# Recognition of a phosphate-binding protein by a minibinder

The starting design is a helical minibinder of 66 residues, modelled against the phosphate ABC transporter substrate-binding protein from Alteromonadaceae. Every structure and outcome here comes from computer prediction, with nothing measured in the laboratory.

Target: MLSRLIAMIFMFFCCQSGAEELVVVVNKANPVTTLQKSQIIDIYMGKFVAFPNGASAFPVDFESDMSLRTAFFETLLEQPVSRVNAYWSRLRFAGKVRPPAKERTVQGVLAYIRDNPGGVGYLPANAVTPDVKVVYRLE

Starting binder: DYMEYFKIKQKVFKDYAKRRGLNFTEEEIFDYLMQIDDDDPYNVPKNEEEKDKLGEKLLEKIKKIL

Folding the sequences together gives this model.
């Protein structure tokens, strides 16, 4: 009986750990606890790069060839990621806004957010550490 | 849902621009609507008069960023 209970608990944990859910995270010391979808879009598209309390936001993104970035923007905007790439290509020529910082690894994103009190990033829910705080869950 | 309302604005503006003979691509409509300061992002026009007013408001905001 005890071994069947342990196996059941192990199967339950395995099912939960397989989630591909993306989350938006901030520095653990950031007083923001929740962001709305529109606020995340404003930050990541360079429209209003600040938190609701008025403090500046410093978004971090993955490199454009990474599937994690594609999943994030296509879920967030319900548009092809190529449209996001074209958007930033045009805005960079205008010189009015700077695109998010770039990282190639989940560990790089975590380090960026840990080291920057205004940092905001995204990563798989199963990659969250105590150094960051979840403020939005995609889907 | 924010993107549901954003898509409504894309369609309203696309139709408005077409009626006025303005040549905007789908990509340009996305870019401009994403950049403008829309003070009423959840507005849903109920009839053709409201769609026309929304289209005119959006065009005026777009002109300010061009």
């Amino acid at each position: 009986m005890l071994s069947r209970l342990i196996a059941m608990i192990f199967m339950f944990f395995c099912c939960q750990s397989g989630a591909e859910e993306l989350v938006v995270v901030v520095n653990k010391a950031n007083p923001v606890t929740t962001l709305q979808k529109s606020q995340i879009i404003d930050i990541y598209m360079g429209k209003f790069v600040a938190f609701p309390n008025g403090a500046s936001a410093f978004p971090v993104d993955f490199e454009s060839d990474m599937s994690l970035r594609t999943a994030f923007f296509e879920t967030l905007l319900e548009q092809p990621v190529s449209r996001v790439n074209a958007y930033w290509s045009r805005l960079r020529f205008a010189g009015k806004v700077r695109p998010p910082a770039k990282e190639r690894t989940v560990q790089g994103v975590l380090a960026y957010i840990r080291d920057n009190p205004g940092g905001v990033g995204y990563l798989p829910a199963n990659a969250v550490t105590p150094d960051v705080k979840v403020v939005y869950r995609l889907e | 849902d924010y993107m549901e309302y954003f898509k409504i604005k894309q369609k309203v503006f696309k139709d408005y621009a077409k009626r006025r003979g303005l040549n905007f691509t789908e990509e340009e409509i996305f870019d401009y609507l994403m950049q403008i300061d829309d003070d009423d992002p959840y507005n849903v026009p109920k009839n053709e008069e409201e769609k026309d007013k929304l289209g005119e408001k959006l065009l005026e905001k777009i002109k300010k960023i061009l």

Two binder helices meet a largely helical site. The first lies against target Ser38, Ile41, Leu77 and Glu78. The second covers target Ile41, Met45, Gln79, Arg83, Tyr87 and Leu91. Salt bridges join binder Asp1, Lys7 and Asp31 to target Lys37, Glu78 and Arg90, respectively.

All mutations are in the binder, and each variant is compared with its parent, the best design so far.

## 1. Gln10→Ile and Asp37→Ser

Gln10, in helix 1, grazes target Gln79 and Arg83, while loop residue Asp37 brushes target Lys47. Predicted binding is reduced, and the starting design stays. The variant cannot be placed reliably, leaving no contacts to explain the loss.

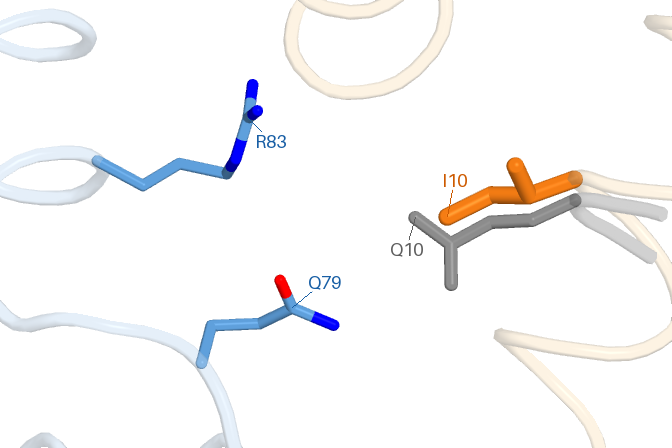
Gln10→Ile near target Gln79 and Arg83, with the old side chain gray, the new one orange and target residues blue. These views use one predicted model apiece and draw its polar contacts as dashes; the text counts only contacts that most of the models share.

## 2. Glu27→Asp, Gln35→Leu and Asp40→Asn

In helix 2, Glu27 just reaches target Arg83 and Arg90, and Gln35 rests on target Tyr87 and Leu91. Loop residue Asp40 has no lasting contact.

The modelled interface improves, and all three mutations are kept. Asp27 forms salt bridges with both arginines, Leu35 offers the same hydrophobic partners a nonpolar side chain, and Asn40 remains unengaged. Charge pairing and packing may both help, but their shares cannot be separated.

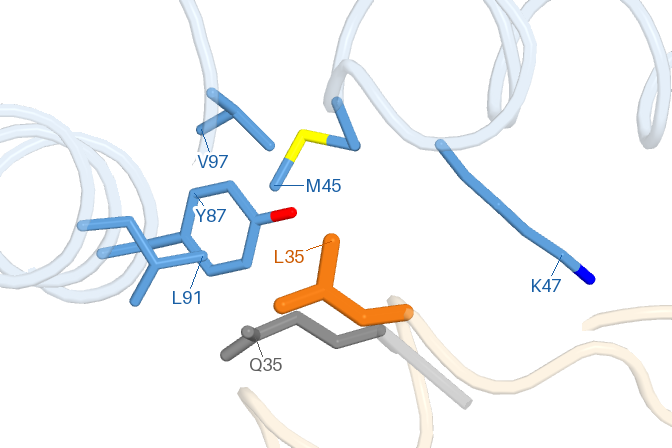
Gln35→Leu beside target Tyr87 and Leu91.

## 3. Asp31→Ser

Asp31, in helix 2, lies against target Tyr87 and Leu91 and pairs with target Arg90. Predicted affinity is much higher, and this variant becomes the parent.

Ser31 hydrogen-bonds to target Arg90. Binder Gln10 gains a hydrogen bond to target Gln79, binder Glu26 a salt bridge to target Arg83, and binder Asp27 contact with target Ala86. Asp27 loses its bridge to Arg90, and binder Ile36 its backbone bond to target Lys47. A carboxylate is probably costly to bury beside hydrophobic residues, whereas a small hydroxyl may let the helix settle.

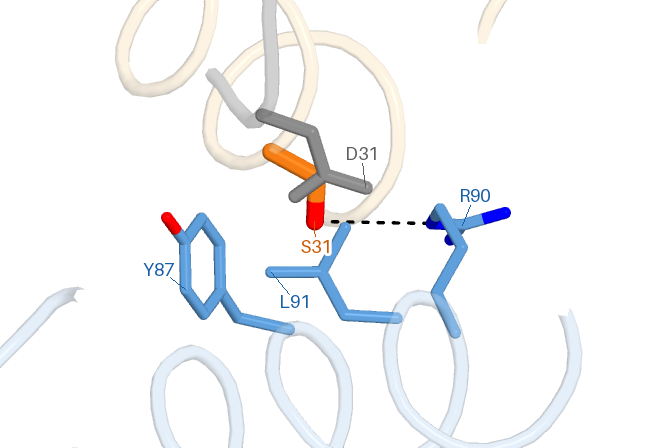
Asp31→Ser among target Tyr87, Arg90 and Leu91.

## 4. Tyr2→Val and Glu26→Trp

Tyr2, in helix 1, leans on target Ser38 and Ile41, and Glu26, in helix 2, pairs with target Arg83. The variant is a better predicted binder, so both mutations carry forward.

Val2 only skims its old partners. Trp26 lies against target Arg83, which also loses its bridge to binder Asp27. Aromatic rings can stack well on arginine, but either mutation could account for the gain.

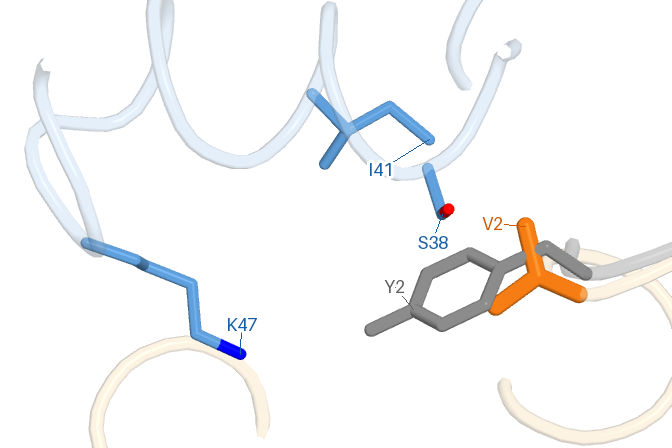
Tyr2→Val near target Ser38 and Ile41.

## 5. Asp1→Thr and Lys7→Glu

The N-terminal Asp1 pairs with target Lys37 but sits near the like charge of target Glu78. Lys7, in helix 1, packs and forms a salt bridge with Glu78.

The modelled interface deteriorates sharply. Thr1 only grazes target Glu78, Glu7 disengages, and binder Gln10 and Trp26 lose contacts. Placing an acid opposite Glu78 is a plausible cause, though it is not isolated.

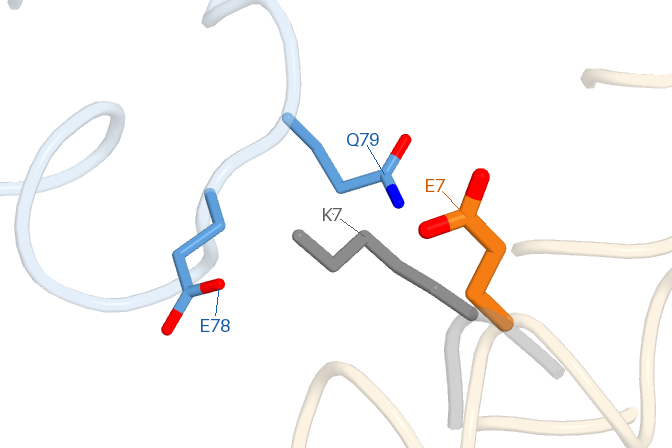
Lys7→Glu near target Glu78 and Gln79.

## 6. Lys7→Arg, Phe30→Tyr and Tyr32→Phe

Lys7 pairs with target Glu78. In helix 2, Phe30 nestles among target Met45, Gln79, Arg83 and Tyr87, and Tyr32 rests on target Arg90.

Conservative as they look, these mutations are together predicted to be highly damaging. No dependable binding geometry emerges, so the cause is unresolved.

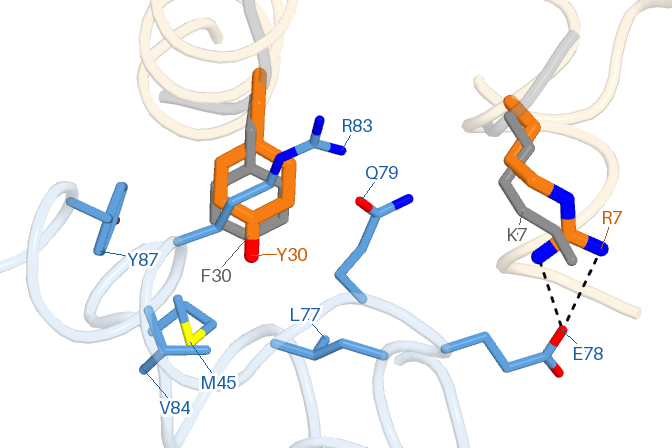
Phe30→Tyr and Lys7→Arg with target Met45, Glu78, Gln79, Arg83 and Tyr87.

## 7. Glu28→Leu

Glu28, in helix 2, makes only glancing contact with target Arg90. Predicted binding is greatly reduced, and the model finds no convincing placement. So light a contact does not explain this, although the acid may complement the nearby positive charge.

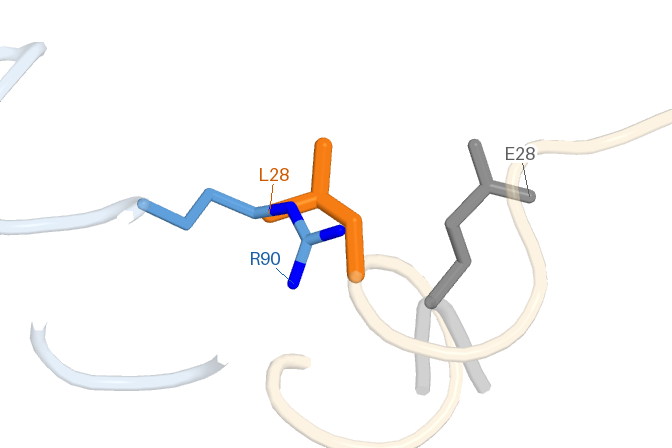
Glu28→Leu near target Arg90, with the variant laid onto the parent's pose.

## 8. Trp26→Asp

Trp26 lies against target Arg83. Predicted binding is essentially unchanged, and the parent is retained. Asp26 forms a salt bridge with the same arginine, suggesting that charge pairing and aromatic packing serve about equally here.

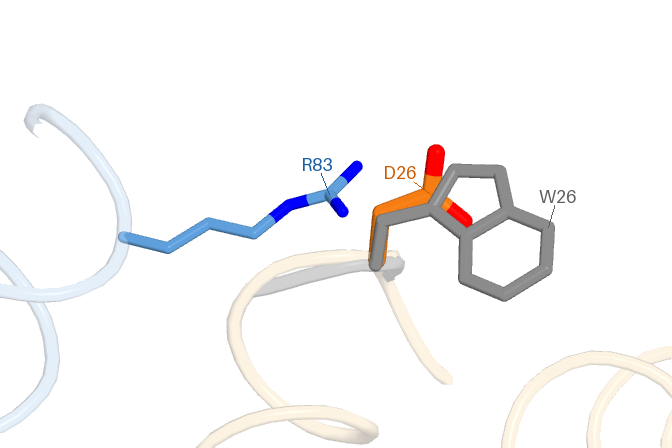
Trp26→Asp beside target Arg83.

## 9. Phe6→Glu and Met34→Leu

Phe6, in helix 1, brushes target Gln79. Met34, in helix 2, touches target Ile41, Met45, Lys47 and Tyr87, and its backbone hydrogen-bonds to Lys47.

The variant is a far poorer predicted binder. Glu6 makes no stable contact, and Leu34 keeps the backbone bond but loses packing with target Ile41 and Lys47. Leucine may lack the reach, or losing Phe6 may unsettle the binder's fold.

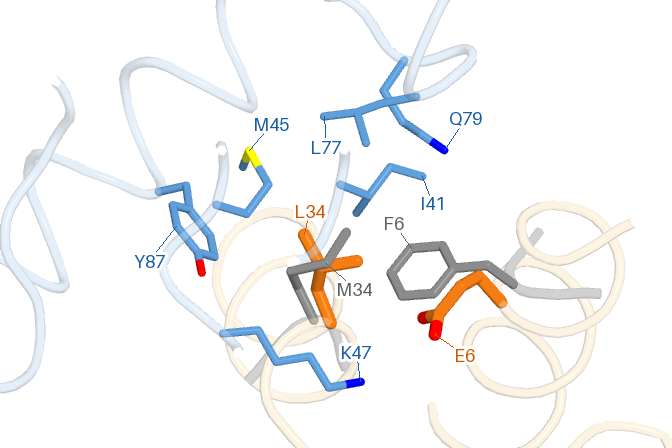
Met34→Leu and Phe6→Glu with target Ile41, Met45, Lys47, Gln79 and Tyr87.

## 10. Asp1→Ser

Asp1 lies between target Lys37 and Glu78. The mutation is predicted to be tolerated but brings no clear gain, so Asp1 stays.

Ser1 trades the salt bridge for a hydrogen bond to target Glu78, which binder Met3 now also touches. The bridge appears dispensable, pointing toward Lys7→Glu as the liability in variant 5.

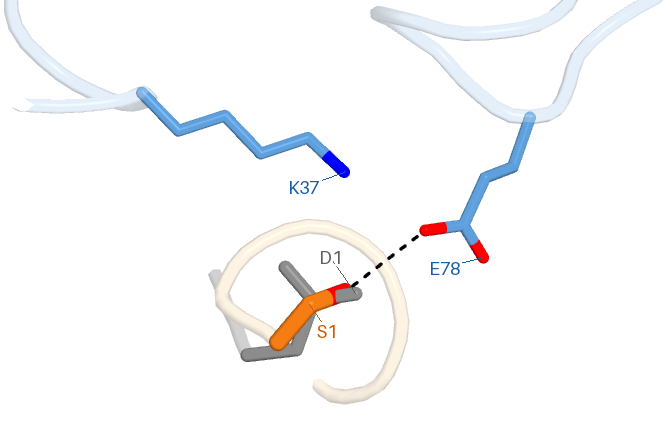
Asp1→Ser near target Lys37 and Glu78.

## 11. Phe30→Tyr and Ile65→Met

Phe30 sits among target Met45, Gln79, Arg83 and Tyr87, while Ile65, in helix 3, has no steady partner on the target. Predicted affinity is much lower.

Tyr30 keeps the same neighbours, but binder Met34 loses target Ile41, and Met65 remains out of contact. The added hydroxyl may crowd the site, though an effect of Met65 on the fold cannot be excluded.

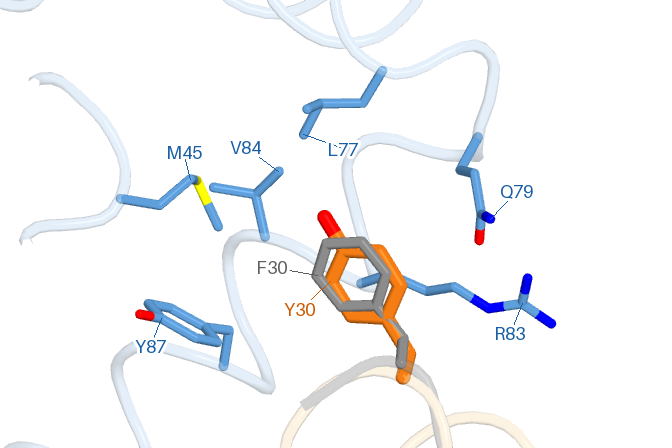
Phe30→Tyr among target Met45, Gln79, Arg83 and Tyr87.

## 12. Lys7→Arg and Tyr32→Ala

Lys7 packs and pairs with target Glu78, and Tyr32 leans on target Arg90. The modelled interface deteriorates.

Arg7 preserves the salt bridge without the packing. Ala32 no longer reaches target Arg90, and binder Ser31 stops packing against it too. Looser contact at either site could be responsible.

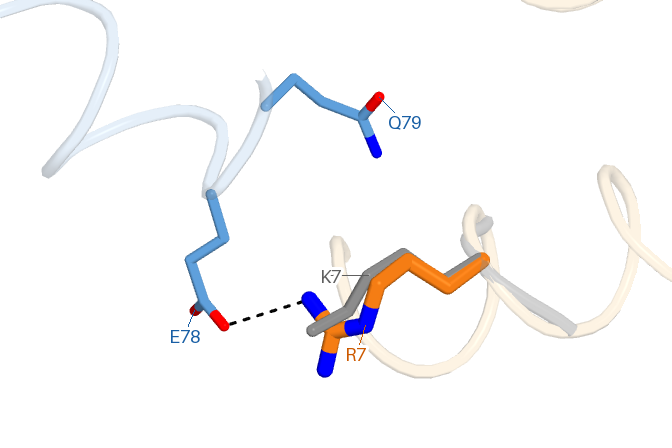
Lys7→Arg near target Glu78 and Gln79.

## 13. Ser31→Thr and Ile36→Leu

Ser31 touches target Tyr87 and Arg90, hydrogen-bonding to the latter, and loop residue Ile36 grazes target Lys47. Predicted affinity is about the same, and neither mutation is kept.

Thr31 retains the packing without the hydrogen bond, while Leu36 stays peripheral. Being small and uncharged may therefore matter more at position 31 than the bond does.

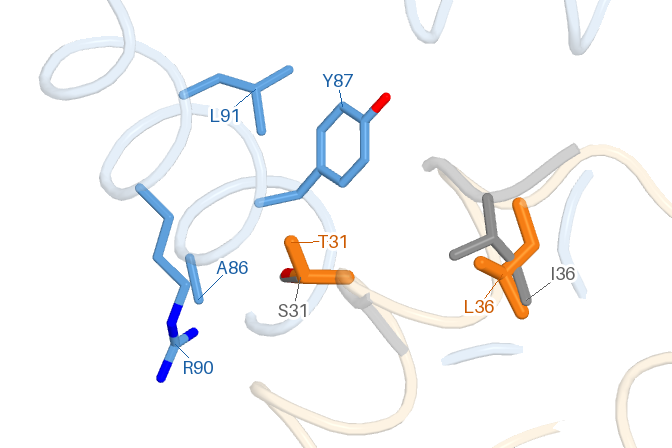
Ser31→Thr and Ile36→Leu with target Tyr87, Arg90 and Leu91.

## 14. Lys7→Phe, Phe30→Lys and Tyr32→Ala

Lys7 engages target Glu78, Phe30 the patch around target Met45 and Tyr87, and Tyr32 target Arg90. The combination is predicted to be severely damaging, with no trustworthy docked structure. Removing a salt bridge and putting a charge into a partly hydrophobic site could each contribute.

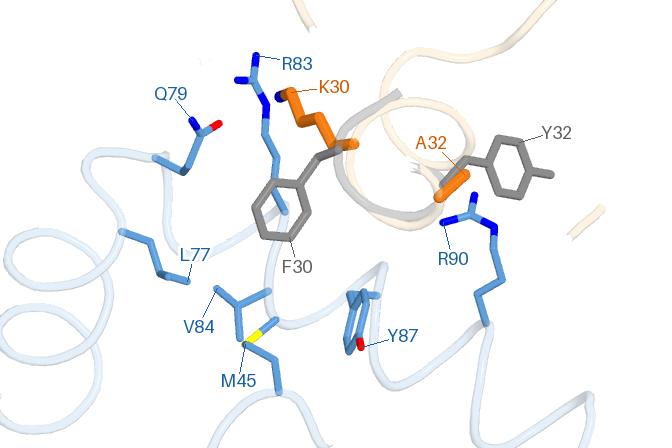
Phe30→Lys and Tyr32→Ala with target Met45, Tyr87 and Arg90, the variant laid onto the parent's pose.

## 15. Met34→Trp

Met34 spans target Ile41, Met45, Lys47 and Tyr87. Its replacement gives a poorer predicted binder.

Trp34 keeps most contacts, including the backbone bond, but no longer packs against target Lys47. Binder Ile36 regains its bond to Lys47, while binder Lys7 loses packing with target Glu78. The rigid ring probably fits less comfortably than flexible methionine.

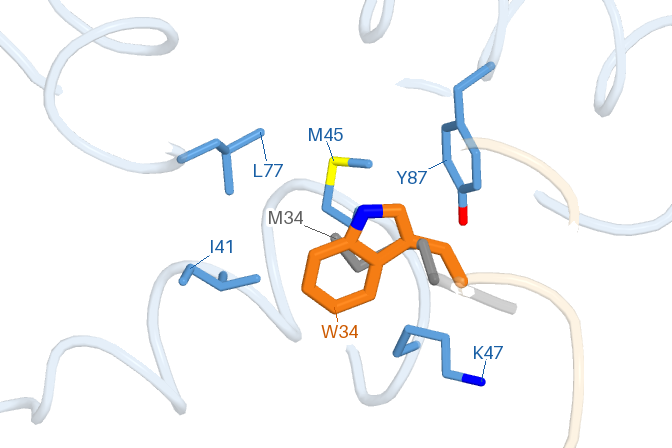
Met34→Trp among target Ile41, Met45, Lys47 and Tyr87.

## 16. Met3→Phe and Lys7→Tyr

In helix 1, Met3 rests on target Ile41 and Leu77, and Lys7 pairs with target Glu78. Predicted binding is strongly reduced.

Phe3 leaves Ile41 and lies against target Leu77, Glu78 and Gln79. Tyr7 only skims Gln79, which loses its hydrogen bond to binder Gln10. The missing salt bridge and the shifted packing may both matter.

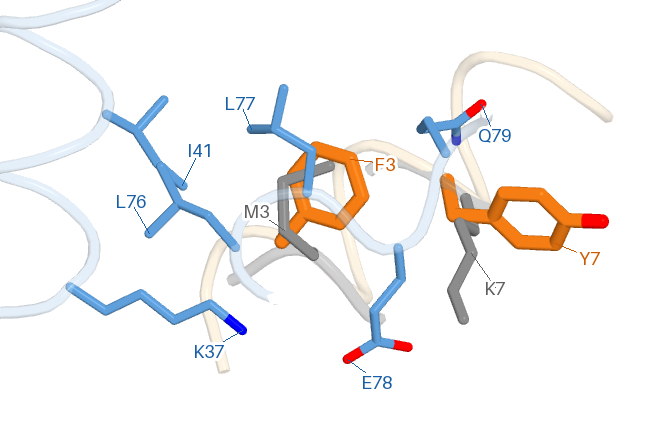
Met3→Phe and Lys7→Tyr with target Ile41, Leu77, Glu78 and Gln79.

## 17. Tyr32→Phe

Tyr32 lies against target Arg90. Predicted binding is effectively unaltered, and the parent stands. Phe32 has no persistent target contact, so that interaction seems expendable, and the loss in variant 6 more likely involves its other mutations.

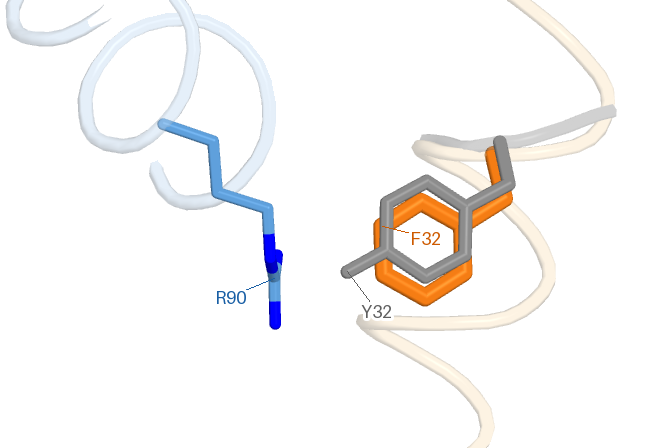
Tyr32→Phe near target Arg90.

## What this target asks of a binder

Variant 4 is the best design, a far better predicted binder than the start, with a confidently modelled interface. It carries Tyr2→Val, Glu26→Trp, Glu27→Asp, Asp31→Ser, Gln35→Leu and Asp40→Asn.

Final binder: DVMEYFKIKQKVFKDYAKRRGLNFTWDEIFSYLMLIDDDNPYNVPKNEEEKDKLGEKLLEKIKKIL

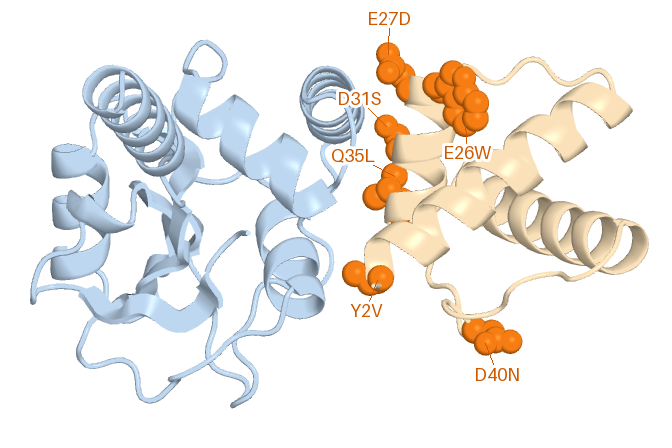
The final complex, with the target pale blue, the binder pale orange and side chains that differ from the start as orange spheres.

The predictions favor a nonpolar centre of binder Met3, Phe30, Met34 and Leu35 over target Ile41, Met45, Leu77, Tyr87 and Leu91. At binder position 31, beside target Tyr87 and Arg90, they favor a small, neutral side chain, and serine there brings the clearest single gain.

Around this centre, they favor binder Lys7 opposite target Glu78, Gln10 beside target Gln79, and Glu28 near target Arg90. Binder position 26 accepts tryptophan or aspartate against target Arg83, position 1 accepts serine, and position 32 accepts phenylalanine.

The predictions argue against aspartate at binder position 31, leucine at 28 and tryptophan at 34. Every variant replacing Lys7 or Phe30 also fares worse, even with a close chemical relative, so both are best kept, although neither is ever mutated alone.